Biochemist: The target is dihydrofolate reductase from Verrucomicrobiota: MPRLIAIVAMSSNRVIGRDGTLPWHFPEDLKFFKRTTIGHPILMGRTTFESIGRPLPGRQNVVLSRTMEPREGITVIRDVSELAQVCPDAETVFVIGGAQVYAELLPKCGGLYLTWIEQAYEGDTFLPAFEHLFELKEVLEKTEALEFRYYEKK

The starting design is a 93-residue minibinder: MERLFRRIFSNFAFFLFGDDDPRMERLSDEELEEIAEAFREFLEDFFEEARRRGGFSEESLRERAARLFEENYPEHADILLEPFDAAIEAARR

A model of the two together, with the target as the first chain:
Amino acid sequence: MPRLIAIVAMSSNRVIGRDGTLPWHFPEDLKFFKRTTIGHPILMGRTTFESIGRPLPGRQNVVLSRTMEPREGITVIRDVSELAQVCPDAETVFVIGGAQVYAELLPKCGGLYLTWIEQAYEGDTFLPAFEHLFELKEVLEKTEALEFRYYEKK
Amino acid sequence: MERLFRRIFSNFAFFLFGDDDPRMERLSDEELEEIAEAFREFLEDFFEEARRRGGFSEESLRERAARLFEENYPEHADILLEPFDAAIEAARR
Repeated sequence: MPRLIAIVAMSSNRVIGRDGTLPWHFPEDLKFFKRTTIGHPILMGRTTFESIGRPLPGRQNVVLSRTMEPREGITVIRDVSELAQVCPDAETVFVIGGAQVYAELLPKCGGLYLTWIEQAYEGDTFLPAFEHLFELKEVLEKTEALEFRYYEKK
Repeated sequence: MERLFRRIFSNFAFFLFGDDDPRMERLSDEELEEIAEAFREFLEDFFEEARRRGGFSEESLRERAARLFEENYPEHADILLEPFDAAIEAARR
């Protein structure tokens, strides 16, 4: 079973999405996401996959969905227990959203990369509570607007 | 209109910065940020005009985006249309 690590950007008022996408534009966060996940499988819900609109290159794209049909370029699983079979060589799988996937899988994650955004945003999608599961291990980088944090499972 | 604008821009930006397309590596971070800002301004103007006209066509949006890229970024115009097309496809959802 590969190690699950969540990665997410969250505003000061816990927003992670609005209308199926991000309400902010922070290129440094997108670059951090790319360099952190590249070379590893990424695991997402159907809604997140549809928001991205295509498989992300350089990463095995795994979609957790009860109903989604198999498609070229992605791996569809019905339950997270299937990860060992579909990602046999992976040491780490990154959980990249959305809110329901985080709610289900954060209790099973060994770590969490959180990009803290020092501003409140209007949104309709929020990160589930995680602070009881994880402790802050390291602040990786700070910018004017962002703080890149790594949390480890308690 | 604001929701659609935000979805298109967000997906375009994700293609430029969050993807691993090797063609984007030929551009510096500064160039990519300039392109993203130019595209944002283009979308603002396009959708403001669409609001006044009571609508728009995706074909018109694409033609004008292609012209933006060809006129301002001729060395990269062909590779920028792919992230544009991907952004439109994703925004339909």

Structural biologist: Every structure and every effect on binding here comes from a predictive model, not from measurement at the bench.

Biochemist: Is R6Q in the binder a predicted upgrade over the starting design?

Structural biologist: No, it's a predicted downgrade. R6, on helix 1, forms a salt bridge with target D19 while lying against the like-charged target R18. Glutamine gives up both contacts and only grazes target T21 and L22. The salt bridge seems to outweigh any repulsion, and R6 stays.

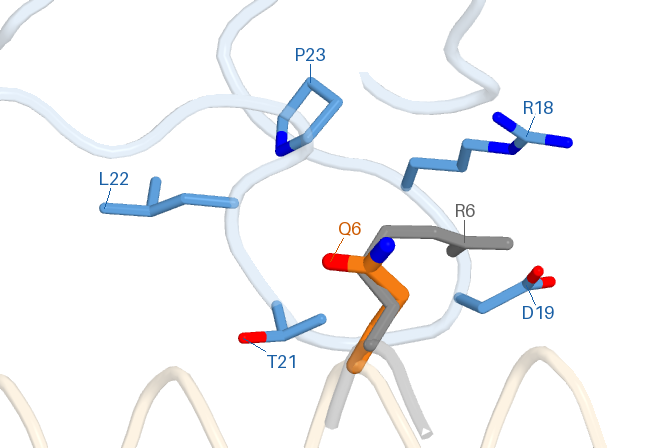
R6Q near target R18, D19, T21 and L22, with the old side chain gray, the new one orange and target residues blue. Only one of the repeated predictions is pictured each time, with dashes for its possible hydrogen bonds; the text counts only contacts that most of the models share.

Biochemist: Is the F15Y variant expected to retain less affinity than the working design?

Structural biologist: No, about the same in the model. Either ring on helix 1 rests against target R54. Binder N11 gains a hydrogen bond to the backbone of target S51, with no evident benefit, so the swap is dropped.

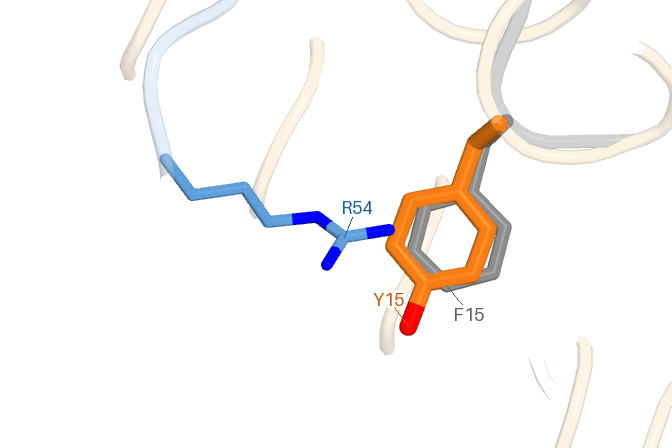
F15Y beside target R54.

Biochemist: A36P/S60E/P83A: good idea or bad idea for binding?

Structural biologist: Bad idea; predicted binding drops sharply. A36, on helix 3, only brushes target H25, while S60 on helix 4 and P83 on helix 5 make no lasting target contact. The variant can't be placed reliably on the target, so contacts don't explain the loss. Proline may disrupt helix 3, but no swap can be singled out, and none is kept.

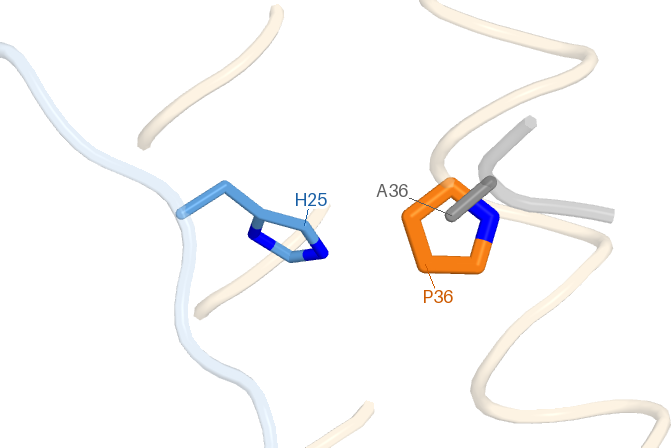
A36P beside target H25.

Biochemist: What about A36S on its own? Worth it?

Structural biologist: Not for binding; no change is expected. Serine makes a hydrogen bond to target H25, while binder D29 stops packing against target K31. An exposed hydrogen bond may do little more than replace one with water. Alanine stays.

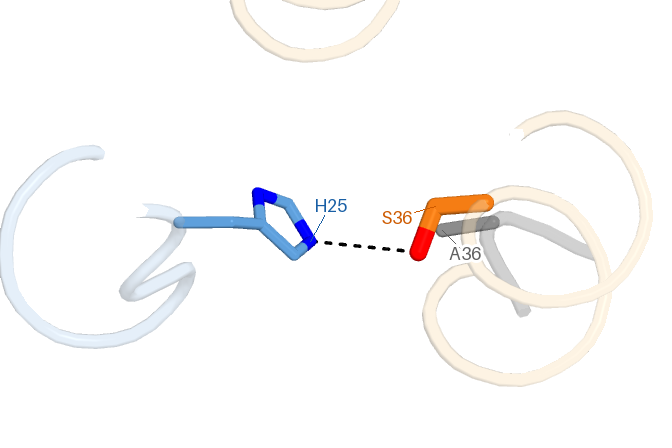
A36S beside target H25.

Biochemist: Is the G18Q variant modelled as a stronger or weaker binder than the working design?

Structural biologist: Far stronger, by the prediction. G18, on helix 1, offers just a backbone hydrogen bond to target R59. Glutamine keeps that, adds side-chain hydrogen bonds to target R59 and the backbone of target L30, and lies against target F33, K34 and L56. It appears to fill vacant space while satisfying the polar groups there. Among other shifts, binder R3 gains a salt bridge to target D19, and the binder's own D19 loses one to target R54. This becomes the working design.

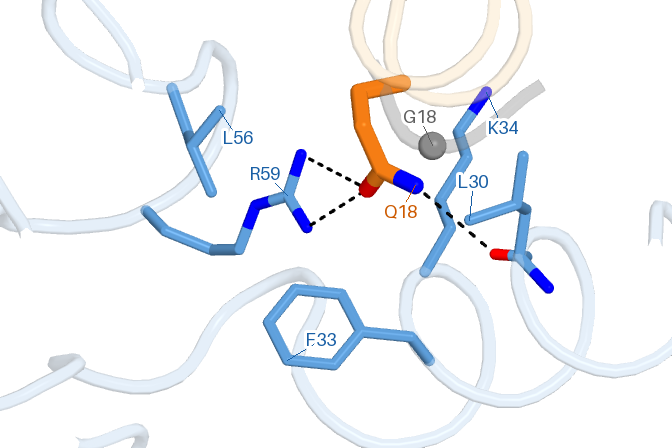
G18Q among target L30, F33, K34, L56 and R59.

Biochemist: Is the E89P variant predicted to improve on that?

Structural biologist: No, it's a step backward. E89, on helix 5, has a salt bridge with target R54, whereas proline holds no steady contact. The salt bridge from binder E25 to target K34 goes too. Lost charge pairing and a strained helix could both contribute, and E89 stays.

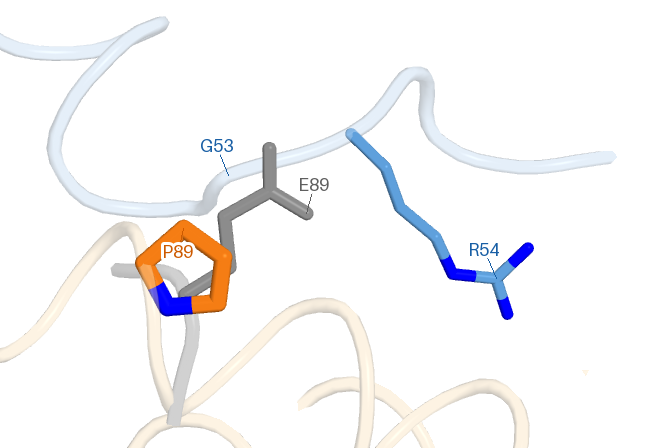
E89P near target G53 and R54.

Biochemist: Is S10P an upgrade for predicted binding?

Structural biologist: No, it's a sideways move. S10, on helix 1, hydrogen-bonds to target T21 and the backbone of target L22. Proline keeps only the packing against T21. The contacts don't explain why that loss, or a proline in this helix, is tolerated. Serine remains.

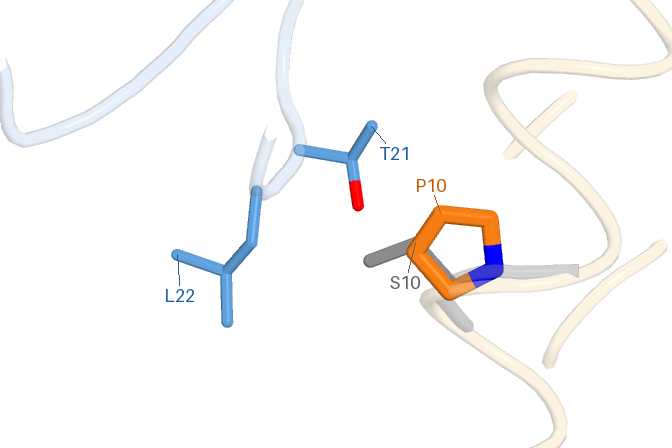
S10P beside target T21 and L22.

Biochemist: Does the F17Y variant retain less computed affinity than the working design?

Structural biologist: No, it's predicted to hold more, and it's carried forward. Both rings, on helix 1, sit against target P27, L30 and K31, and the hydroxyl shows no new hydrogen bond. Binder D85 gains a salt bridge to target R54 elsewhere, but the local contacts leave the gain unexplained.

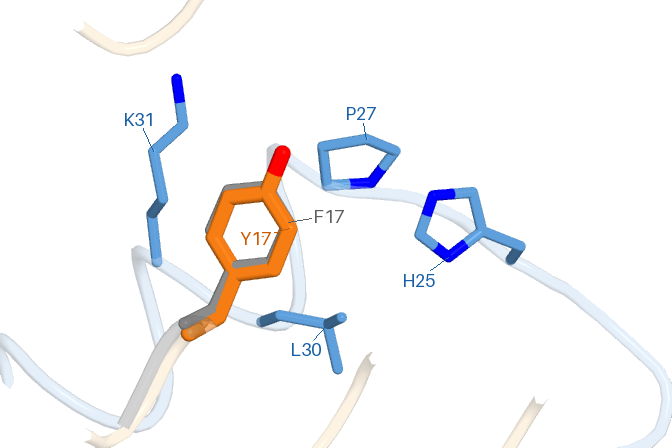
F17Y with target H25, P27, L30 and K31.

Biochemist: Q18M: good idea or bad idea?

Structural biologist: Bad idea; modelled binding drops. Methionine settles against target L30, F33, K34 and L56, but lacks glutamine's side-chain hydrogen bonds to target L30 and R59. Binder D85 also lets go of target R54. Filling this space apparently isn't enough without a polar tip, so Q18 stays.

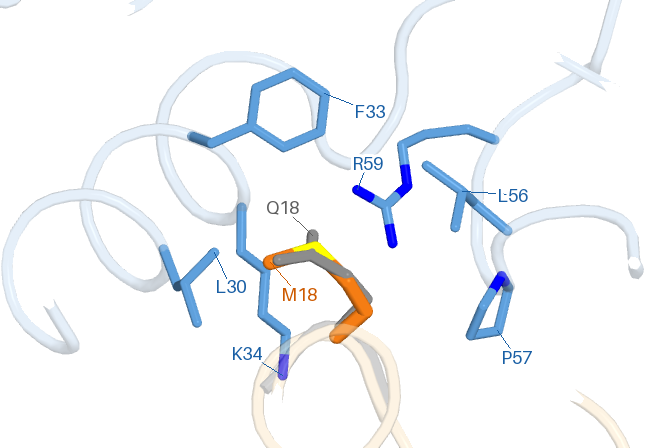
Q18M among target L30, F33, K34, L56 and R59.

Biochemist: Is A86L worth making?

Structural biologist: Probably not; binding is predicted to fall. Either side chain on helix 5 touches target R54. With leucine, though, binder D85 loses its salt bridge to that arginine, and binder Q18 its backbone hydrogen bond to target R59. The added bulk may nudge the interface out of position. Alanine is retained.

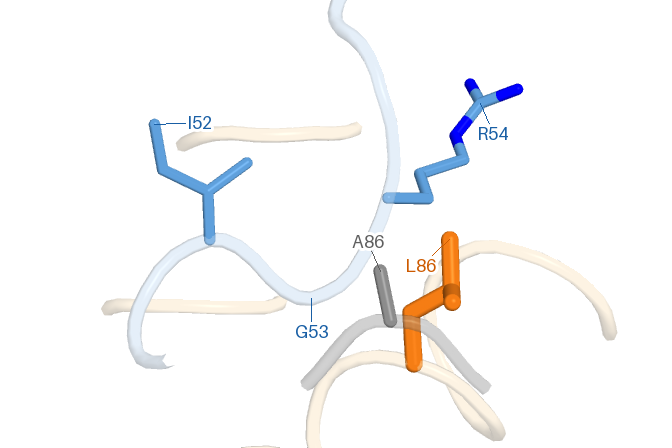
A86L near target I52, G53 and R54.

Biochemist: Does the A13S variant come out stronger or weaker in the model?

Structural biologist: Neither, it's about on par. Alanine and serine alike only skim target H25 and L30 from helix 1, so the hydroxyl seems to find no partner. The working design is unchanged.

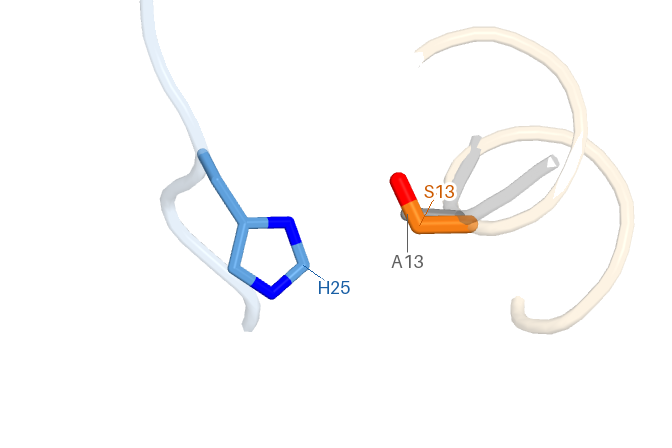
A13S beside target H25.

Biochemist: Is the Q18M/D20A/A86W variant predicted to be an improvement?

Structural biologist: No, a step backward. Methionine again lacks glutamine's side-chain hydrogen bonds. The binder's loop residue D20 rests on target P57, which alanine hardly reaches, while tryptophan at 86 covers target G53 as well as R54. Binder F14 also trades contact with target F33 for L22. The result fits the earlier losses at 18 and 86, but the blame can't be divided, and all three swaps are discarded.

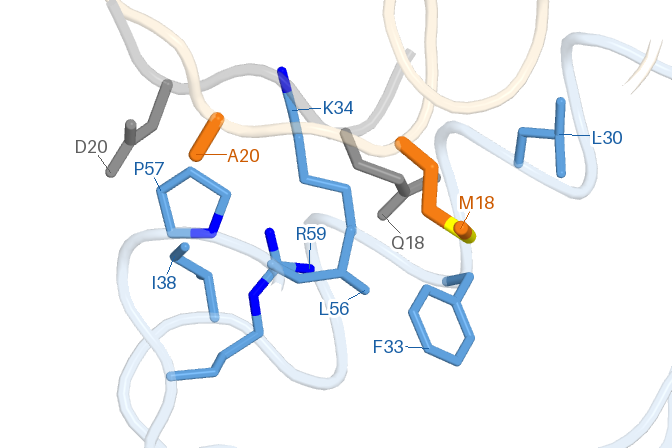
Q18M/D20A with target L30, F33, K34, I38, L56, P57 and R59.

Biochemist: Is F14D/E33H/R93V a predicted upgrade?

Structural biologist: No, it's a large downgrade, and it isn't kept. F14, on helix 1, nestles among target L30, F33, I52 and L56; aspartate scarcely reaches L30. On helix 3, histidine loses E33's hydrogen bond to target H25 and its packing there and on target P27. At the binder's tail, valine loses R93's salt bridge to target E50. A charge facing a hydrophobic patch is a likely culprit, though this variant doesn't isolate it.

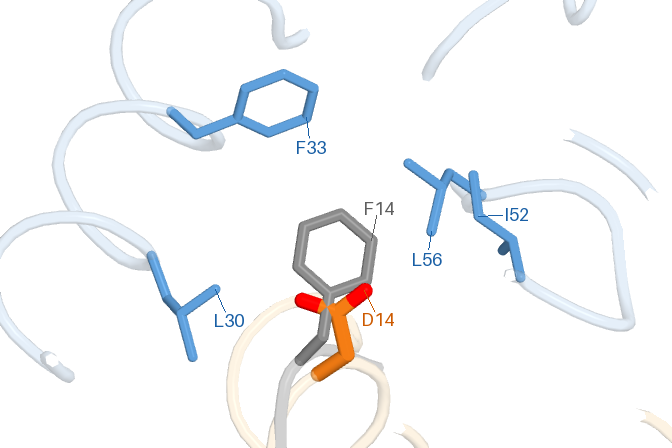
F14D among target L30, F33, I52 and L56.

Biochemist: Is the F15N variant expected to retain less affinity?

Structural biologist: No, it's expected to hold more. Phenylalanine lies along the target loop from R54 to P57. Asparagine covers less of it, but hydrogen-bonds to the backbone of target I52 and uses both its side chain and its backbone to bond with target R54. That arginine also switches its salt bridge from binder D85 to binder D19. With tyrosine making no difference earlier, this loop seems to reward a short polar group over a ring. N15 joins the working design.

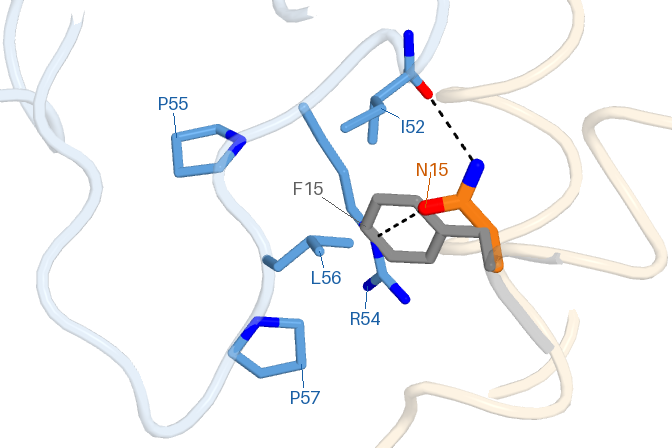
F15N beside target I52, R54, P55, L56 and P57.

Biochemist: R93K: good or bad for binding?

Structural biologist: Neither, really; predicted binding holds steady. Lysine still touches target E50 but loses the salt bridge, which suggests that this pairing at the chain's end contributes little. The swap isn't adopted.

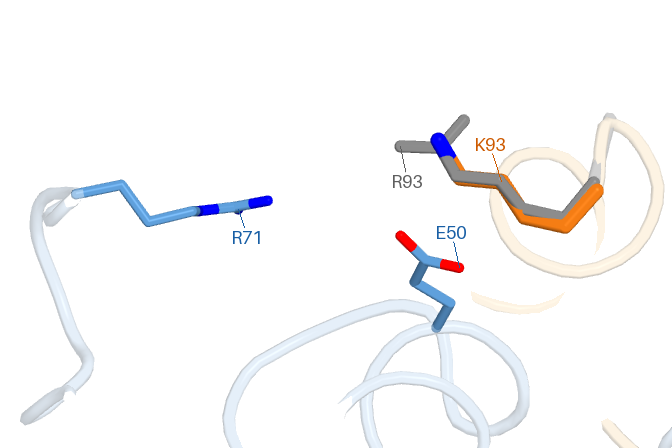
R93K near target E50 and R71.

Biochemist: And R7N, is that worth it?

Structural biologist: Not for binding; no change is expected. Asparagine preserves the hydrogen bond from helix 1 to the backbone of target D19 and adds contact with target T21. Arginine's charge looks dispensable here, but with nothing gained, R7 stays.

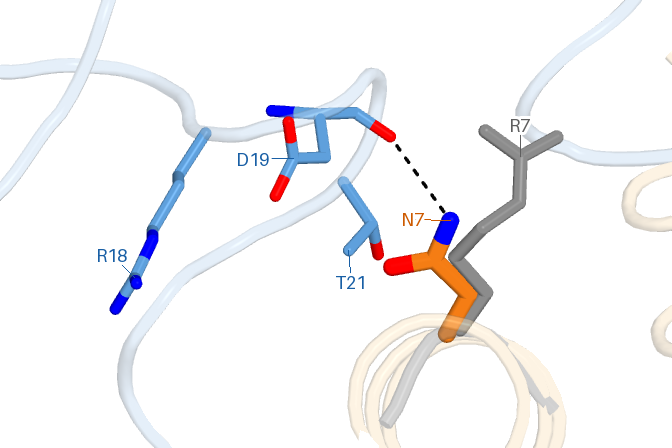
R7N near target R18, D19 and T21.

Biochemist: Is the D19S/A36V/R93Q variant computed to bind more strongly or more weakly?

Structural biologist: More strongly in the model, and all three swaps are kept. In the binder's loop, serine retains the backbone hydrogen bond to target K34 but gives up the salt bridge to target R54. Valine at 36 packs against target H25, where alanine has no steady contact. Glutamine at 93 stays on target E50 without a salt bridge. Binder N11 also exchanges a hydrogen bond to target T21 for one to the backbone of target I52, and binder E33 gains contact with target P27. Better packing may outweigh the lost charge pairs, but no single swap can take the credit.

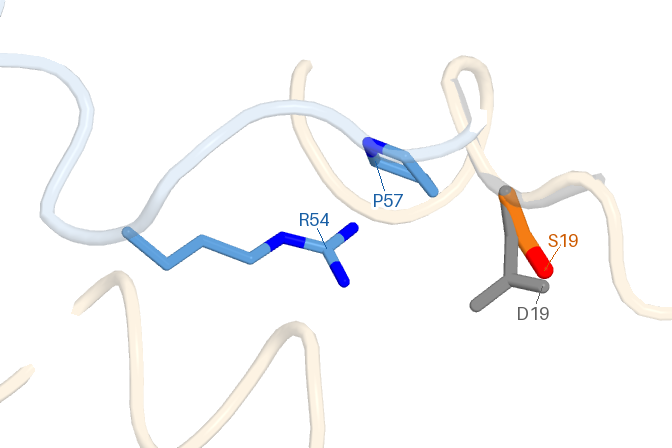
Binder D19S near target R54 and P57.

Biochemist: Which design is best overall?

Structural biologist: That variant, which carries F15N/F17Y/G18Q/D19S/A36V/R93Q. It's predicted to bind far better than the start, with a confidently modelled interface.

Its sequence is: MERLFRRIFSNFAFNLYQSDDPRMERLSDEELEEIVEAFREFLEDFFEEARRRGGFSEESLRERAARLFEENYPEHADILLEPFDAAIEAARQ

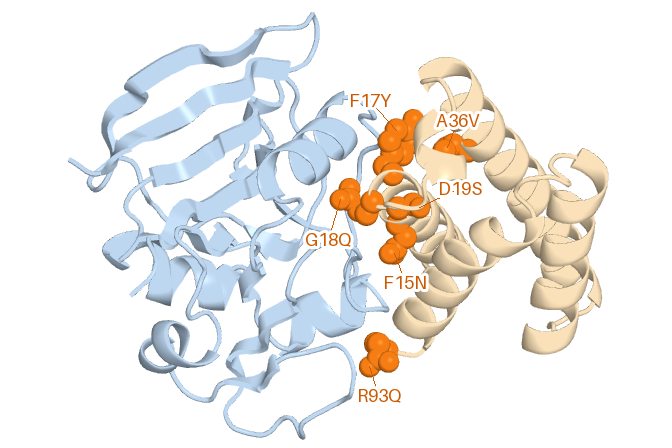
The final complex, with the target pale blue, the binder pale orange and side chains that differ from the start as orange spheres.

Biochemist: So what does this target want from a binder?

Structural biologist: The predictions favor an interface carried by helix 1, combining aromatic packing with well-placed amides. The clearest case is glutamine at 18, which packs against target F33 and L56 while hydrogen-bonding to target L30 and R59. They also favor asparagine at 15 for target I52 and R54, and tyrosine at 17 against target P27, L30 and K31. Binder F14 looks like the hydrophobic anchor, although it only changes alongside other swaps.

Around that core, they favor arginine at 6 for target D19, a small residue at 86 and glutamate over proline at 89. Serine at 19, valine at 36 and glutamine at 93 are supported only as a set.

They argue against methionine at 18, bulk at 86 and, less certainly, a charge at 14 or proline at 36, though proline at 10 is tolerated. An added hydrogen bond alone, as with serine at 36, doesn't guarantee a predicted gain. Polar groups seem to pay most beside the hydrophobic patch, where they can reach the target's backbone and its arginines.